Engineer: The target is the ribonuclease P protein component from a Chloroflexota bacterium.

Target sequence: MKRRYRLRKRRDFERLYREGQAYVHPLVVLRVAPNDVGHPRIGITVSRAVGKAVHRNKVKRRLREIMRLRLNQLAPGYDYWLIARPPSAAVSYWALDDAVTSLLQRAGLLYPTFTHEDGHEQHEARA

Starting binder: DLEEELEELYEEYKANGGDPDAFEDAIWARFDANGFGDQEFDEDNEEFDDSLAFVVEFLDAVQ

Predicted complex (target, then binder):
Amino acid sequence: MKRRYRLRKRRDFERLYREGQAYVHPLVVLRVAPNDVGHPRIGITVSRAVGKAVHRNKVKRRLREIMRLRLNQLAPGYDYWLIARPPSAAVSYWALDDAVTSLLQRAGLLYPTFTHEDGHEQHEARA
Amino acid sequence: DLEEELEELYEEYKANGGDPDAFEDAIWARFDANGFGDQEFDEDNEEFDDSLAFVVEFLDAVQ
């Protein structure tokens, strides 16, 4: 995932923790908040309760890929923080993808085509 | 290091009470003091990720 789409500063994560709206799924938590940069930024944290580093790194890579493939469907102007929960290490990629999709839909931040190439969808999200 | 520092803060908070927001501020300040403050971290920085995951779990547990 390109560097510009990544949450990388402690203050960004603190802000999302304190001020972000949380949406909870048994596998993953999503925290979201508006940002000033005008495009999605994604952070991924895997709970230590998930297990050893190999298992946490696998979950992190899967969540990173899920979000990377959805960049053109994410509402711009929001920060997205996925926090993996312990059961996430024991499920398929598909189950993780379904969980993330469900959370994004509940947040109202997943669009059929929110693409850099089409443009039409972006001004419909001004609310 | 960070884990020991946060456990000490929590023991003091449990013993003395106080403002939950000030307690959370102190936790984030300790995260900063352990080298995770005003810098940008690569998504592959495992030390940052592990420390952040610990802080989040810690904050959730004491909330």

Analyst: All structures and binding effects here are computed, and would need experiments to confirm them.

Engineer: Binder Glu24 lies against target Tyr17 and forms a salt bridge with Arg18, while binder Gln63 grazes Tyr17. Is Glu24→Asp/Gln63→Trp favourable for binding?

Analyst: No, it is predicted to be strongly unfavourable. No reliable complex emerges, so neither mutation can be singled out.

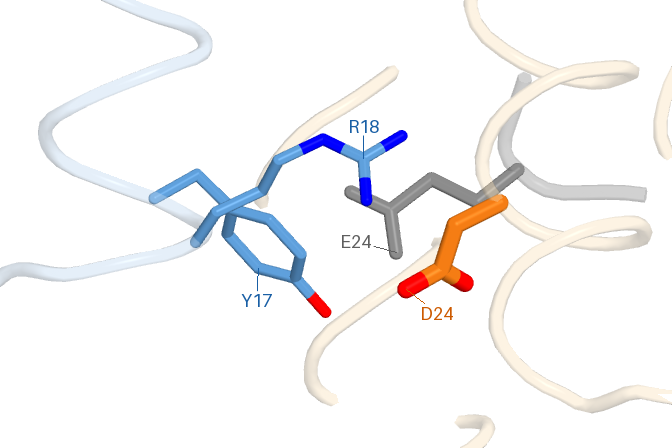
Glu24→Asp beside target Tyr17 and Arg18, with the old side chain gray, the new orange and target residues blue. Here and below, any dashes link polar atoms that lie close in one sampled model; the text goes by what most predictions agree on, which may be fewer bonds.

Engineer: Would Glu3→Tyr/Trp28→Tyr/Glu57→Trp beat the starting design? Glu3 pairs with target Arg48, Trp28 covers target Arg10, Glu14 and Tyr17, and Glu57 hydrogen-bonds to target Ser47.

Analyst: Probably not; it is expected to fall far short, with no dependable placement. Shrinking the ring while removing two acids may suit this basic target poorly.

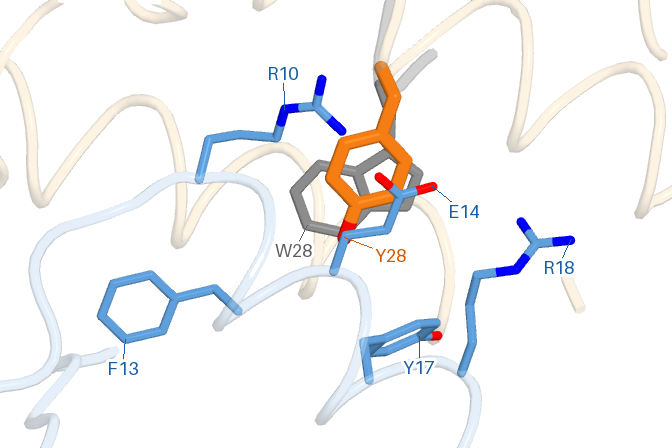
Trp28→Tyr, overlaid on the earlier pose, near target Arg10, Glu14 and Tyr17.

Engineer: Asp49 forms a salt bridge with target Lys60. Weaker or stronger with Asp49→Tyr?

Analyst: Stronger, by prediction, so this becomes the working design. Tyr49 hydrogen-bonds to the target's Leu7 backbone and rests against its Phe13, while binder Leu52 gains target Thr45. Filling that partly hydrophobic site apparently outweighs the salt bridge.

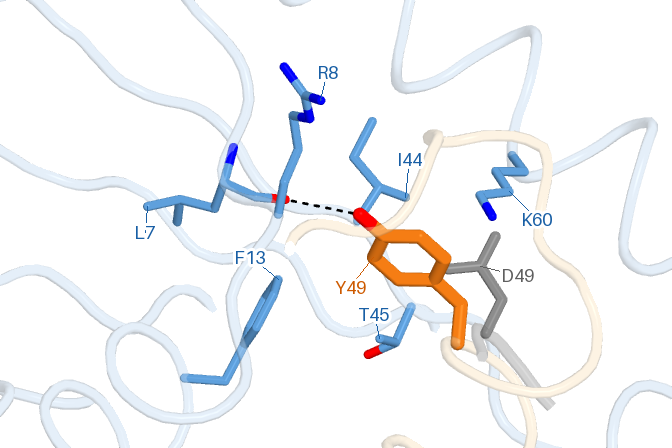
Asp49→Tyr among target Leu7, Phe13 and Lys60.

Engineer: Is Phe31→Leu/Asp42→Ser/Asp44→Ser favourable? Phe31 leans on target Arg10, and the two loop aspartates skim target Arg6 and Arg64.

Analyst: No, the predicted loss is large. Leu31 still meets Arg10, but neither serine holds a contact, and binder Glu40 stops nestling against target Arg8. Even loosely engaged acids may help through long-range attraction.

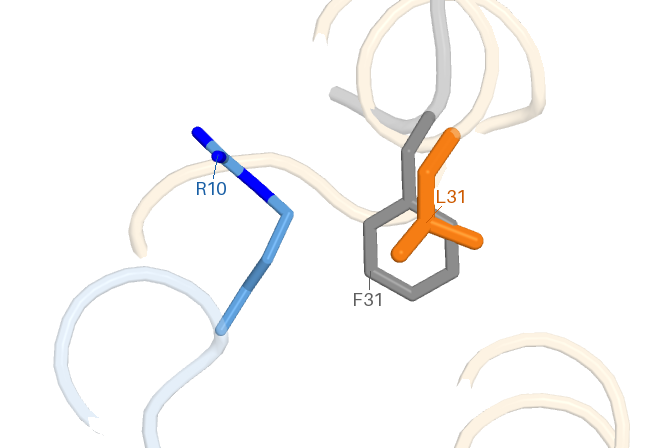
Phe31→Leu beside target Arg10.

Engineer: Would Phe31→Leu/Gln39→Phe/Phe48→Leu outdo the working design? Both phenylalanines touch target Arg10, Phe48 also meets target Phe13, and Gln39 brushes target Arg8 and Lys9.

Analyst: Probably not; it is predicted to trail badly, with its position unresolved. Losing two flat rings against the arginine could be responsible.

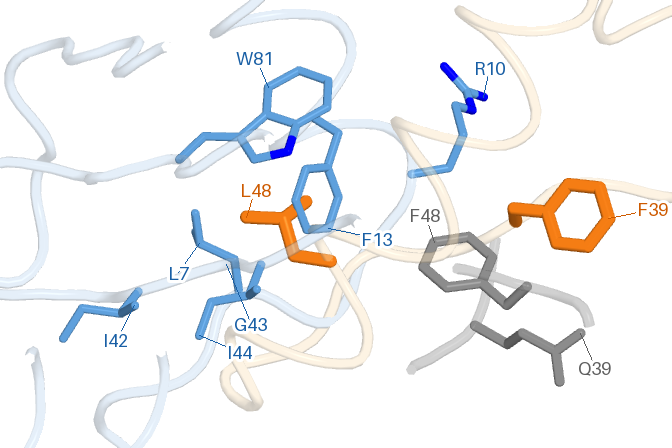
Phe48→Leu and Gln39→Phe, overlaid on the earlier pose, with target Arg10, Phe13 and Trp81.

Engineer: Glu40 pairs with target Arg8, and Glu43 with target Arg6 and Arg64. Weaker or stronger with Glu40→Lys/Glu43→Lys?

Analyst: Much weaker in the prediction, which finds no convincing arrangement. Lysines facing those arginines probably turn attraction into repulsion.

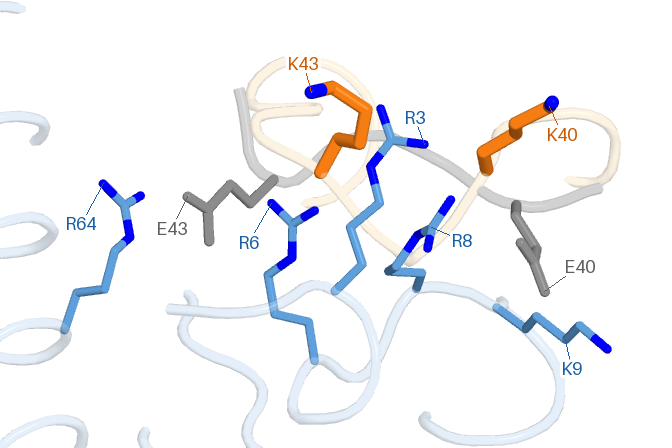
Glu40→Lys and Glu43→Lys, overlaid on the earlier pose, near target Arg6, Arg8 and Arg64.

Engineer: Does Gln39→Arg/Val55→Ala help? Gln39 only brushes target Arg8 and Lys9, and Val55 has no lasting target contact.

Analyst: Yes, it is computed to be favourable, and both mutations join the working design. Neither new residue engages the target any further. Elsewhere, binder Tyr49 gains target Thr45, and binder Asp25 eases away from the like-charged target Glu14. The benefit may be indirect; the mutated residues' contacts don't explain it.

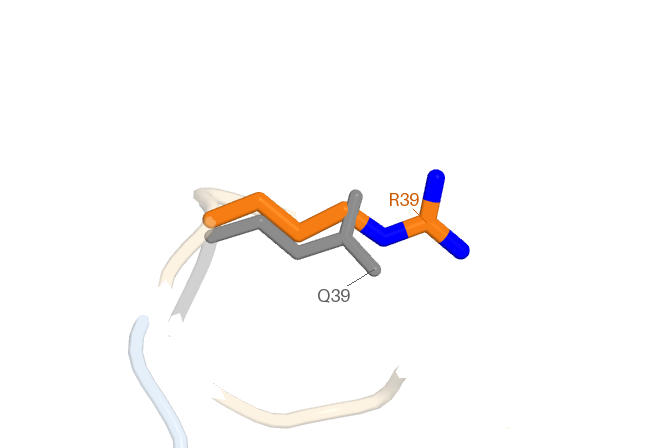
Gln39→Arg, with no target residue near enough to draw.

Engineer: Would Glu40→Gln/Tyr49→Trp beat the working design? Glu40 pairs with target Arg8, while Tyr49 bonds to the target's Leu7 backbone and touches its Phe13 and Thr45.

Analyst: Probably not; it is expected to do far worse. Gln40 hydrogen-bonds to Arg8 but cannot form a salt bridge. Trp49 keeps Phe13 and loses the other two partners, perhaps because it is bulkier and lacks the hydroxyl.

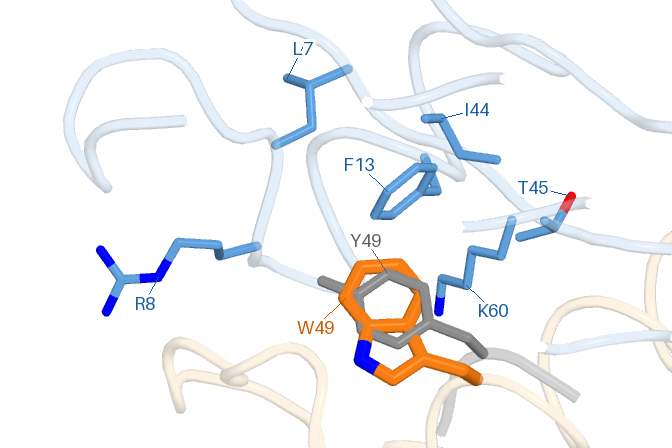
Tyr49→Trp near target Leu7, Phe13 and Thr45.

Engineer: Weaker or stronger with Phe23→Tyr/Glu24→Ser/Tyr49→Ala? Phe23 has no regular target partner, Glu24 meets target Tyr17 and Arg18, and Tyr49 occupies the site by target Leu7 and Phe13.

Analyst: Far weaker, as modelled. Tyr23 and Ser24 hold no target contacts, and Ala49 scarcely reaches target Thr45. Two attachments disappear with little to replace them, which likely explains the drop.

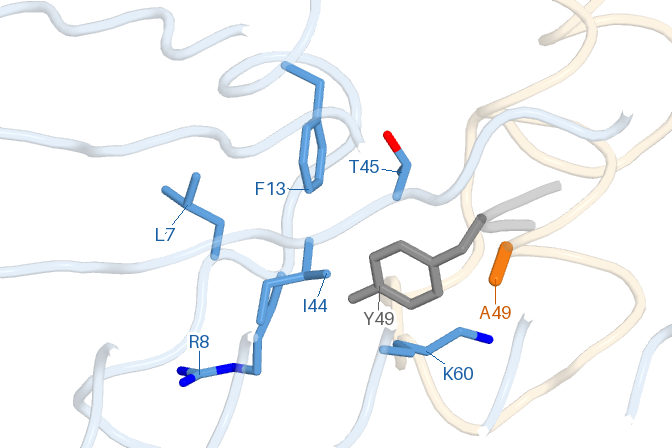
Tyr49→Ala near target Leu7, Phe13 and Thr45.

Engineer: Phe41, in the binder's loop, hydrogen-bonds to target Arg8 through its backbone. Is Phe41→Tyr favourable?

Analyst: No, it is predicted to be unfavourable. The backbone-to-backbone bond survives, but the added hydroxyl finds no target partner in this setting and may be a polar burden.

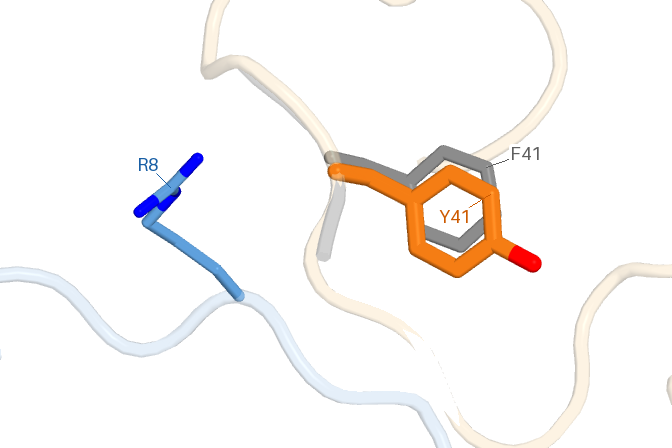
Phe41→Tyr beside target Arg8.

Engineer: Would Glu40→Lys/Ala53→Ile come out ahead? Glu40 pairs with target Arg8 and touches Lys9, and Ala53 skims target Thr45, Val46 and Ser47.

Analyst: Probably not; it is predicted to fall far behind, without a trustworthy binding mode. Lys40 again faces positive charges, though crowding by Ile53 could also contribute.

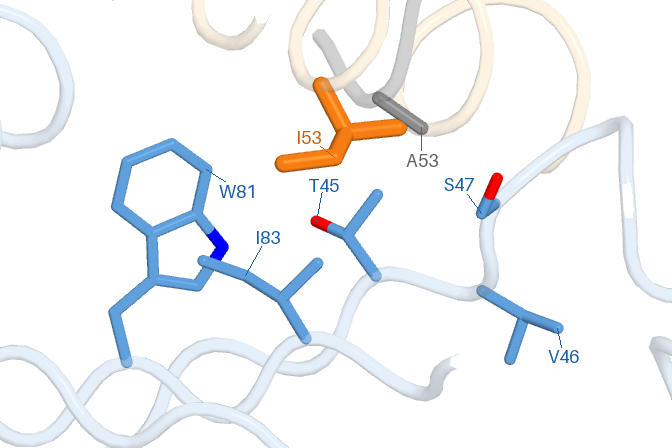
Ala53→Ile near target Thr45, Val46 and Ser47.

Engineer: Weaker or stronger with Glu24→Asn/Phe41→Tyr/Tyr49→Ala? Glu24 meets target Tyr17 and Arg18, Phe41 holds target Arg8 by the backbone, and Tyr49 contacts target Leu7, Phe13 and Thr45.

Analyst: Stronger, the prediction says, and all three carry forward. Asn24 hydrogen-bonds to Arg18, and Ala49 makes only glancing contact. Tyr41 keeps its backbone bond, now lies against target Arg8, Phe13 and Ile44, and hydrogen-bonds to Thr45 and the Ile44 backbone.

The likely reading is that Ala49 vacates a site and Tyr41 fills it. That would explain why Tyr41 fares worse alongside Tyr49, and Ala49 fares badly in the mutant retaining Phe41. Asn24's share isn't isolated.

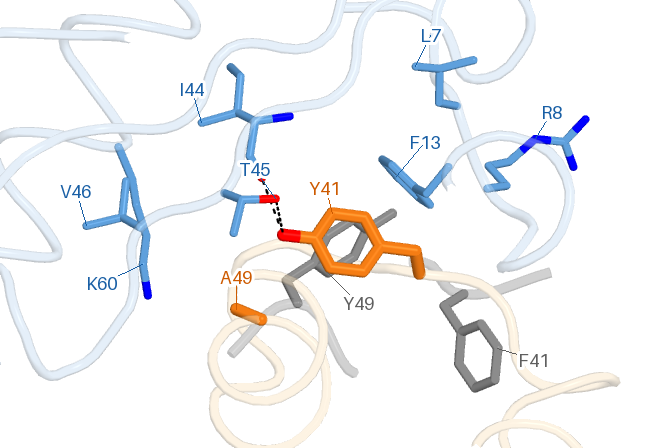
Phe41→Tyr and Tyr49→Ala among target Arg8, Phe13, Ile44 and Thr45.

Engineer: Is Asp21→Glu/Ala53→Val/Phe58→Asn favourable? Asp21 grazes target Arg18, Ala53 skims target Thr45 and Ser47, and Phe58 has no stable target contact.

Analyst: No, it is computed to be very unfavourable, and the docking is uncertain. Phe58 might support the binder's own fold, but the contacts don't identify a cause.

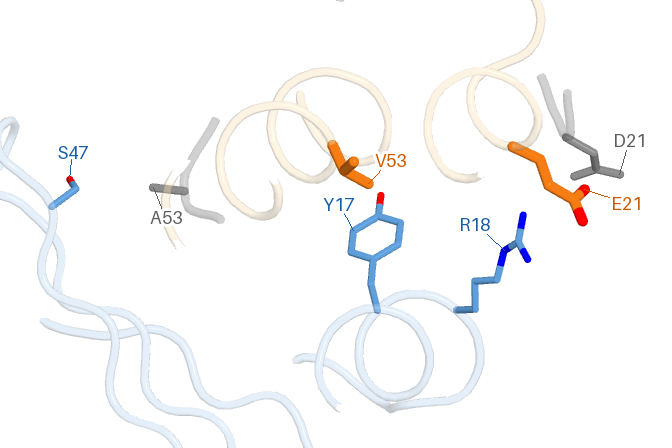
Asp21→Glu and Ala53→Val, overlaid on the earlier pose, with target Tyr17, Arg18 and Ser47.

Engineer: Would Asn24→Glu/Glu40→Asp beat the working design? Asn24 hydrogen-bonds to target Arg18, and Glu40 pairs with target Arg3 and Arg8.

Analyst: Probably not; the predicted shortfall is large. Glu24 restores the Arg18 salt bridge and Asp40 adds one to target Lys9. However, binder Tyr41 loses its bond to target Ile44, and binder Trp28 leaves target Phe13. The shorter acid may tug the loop out of place, costing more than the extra salt bridges return.

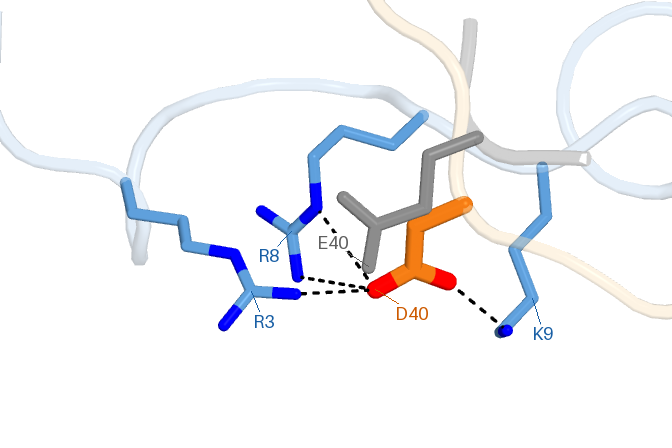
Glu40→Asp among target Arg3, Arg8 and Lys9.

Engineer: Asn24 bonds to target Arg18, Phe36 brushes target Arg10, and Leu52 sits against target Phe13 and Trp81. Weaker or stronger with Asn24→His/Phe36→Leu/Leu52→Thr?

Analyst: It is expected to be much weaker, with no credible fit. A small, polar threonine may cover those two aromatic rings poorly, though it is only one candidate.

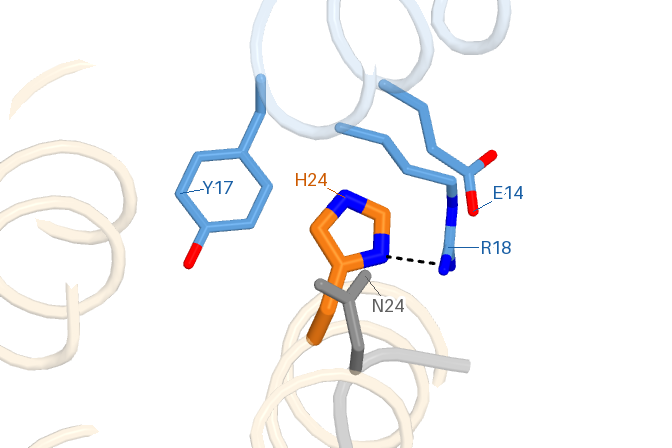
Asn24→His near target Glu14, Tyr17 and Arg18.

Engineer: Is Phe36→Met/Tyr41→Asp/Leu52→Arg favourable? Phe36 brushes target Arg10, Tyr41 engages target Arg8, Phe13, Ile44 and Thr45, and Leu52 meets target Phe13 and Trp81.

Analyst: No, it is predicted to be far worse, and no well-defined complex forms. Two charges replace side chains at the hydrophobic patch, where shedding their water would probably be costly.

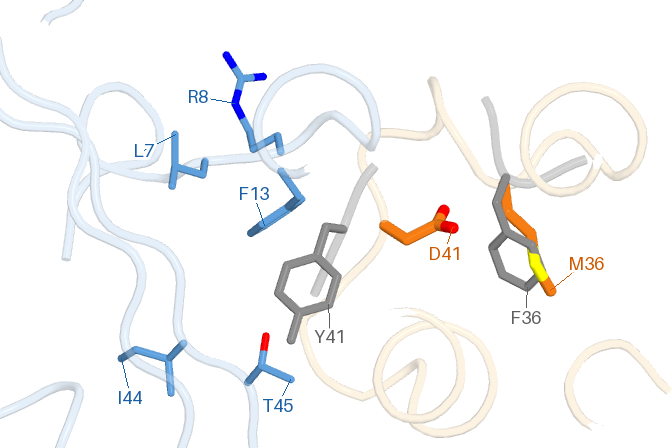
Tyr41→Asp and Phe36→Met, overlaid on the earlier pose, near target Arg8, Phe13 and Ile44.

Engineer: Would Glu3→Val/Ala53→Val/Phe54→Thr surpass the working design? Glu3 pairs with target Arg48, Ala53 skims target Thr45 and Ser47, and Phe54 has no persistent target partner.

Analyst: Most likely, yes; predicted binding improves, and all three are kept. Val53 settles against Ser47, Val3 only grazes Arg48, and Thr54 stays out of contact. Valine may fill a small gap, though no mutant isolates it. Its presence here suggests that the earlier Val53 mutant suffered from its other mutations.

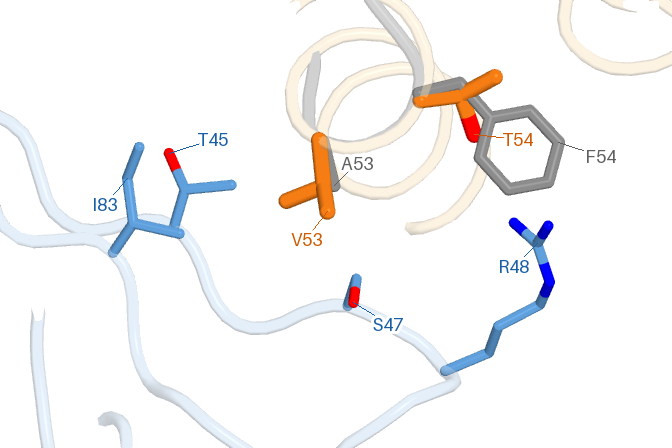
Ala53→Val and Phe54→Thr near target Thr45, Ser47 and Arg48.

Engineer: Which design is best overall, and what does this target want?

Analyst: That last mutant, which has a confidently modelled interface and is predicted to bind far better than the start.

Final binder: DLVEELEELYEEYKANGGDPDAFNDAIWARFDANGFGDREYDEDNEEFADSLVTAVEFLDAVQ

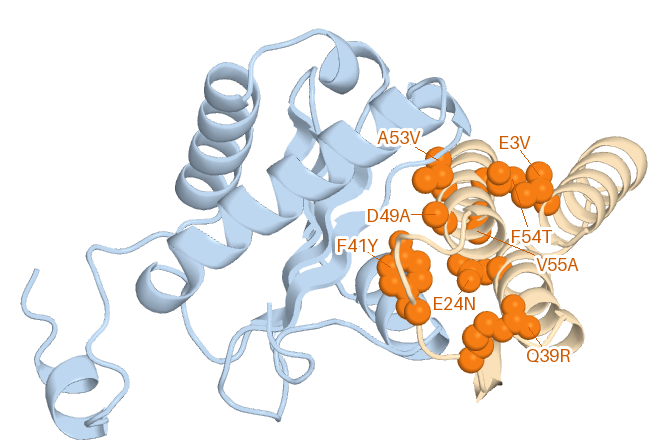
The final complex, with the target pale blue, the binder pale orange and side chains differing from the start as orange spheres.

Analyst: The predictions favour hydrophobic cover for target Phe13, Tyr17 and Trp81, supplied by binder Trp28, Leu52, Val56 and Leu59, with binder Phe31 and Phe48 against target Arg10. They favour one tyrosine reaching the site by target Phe13 and Thr45, best placed at binder position 41 with alanine at 49. Binder Asn24 offers a hydrogen bond to target Arg18, and a compact Val53 fits against target Ser47.

Around that centre, they favour acids facing the target's positive charges: binder Asp25 with Arg18, Asp32 with Arg10, Glu40 with Arg3, Glu43 with Arg64, Asp44 with Lys60, Glu46 with Arg56 and Asp60 with Arg31.

Judging mostly from combined mutations, they argue against lysine at binder position 40, stripping the loop's acids, shrinking the rings facing target Arg10, and polar or charged replacements for binder Leu52. Extra salt bridges appear not to pay when the central contacts loosen.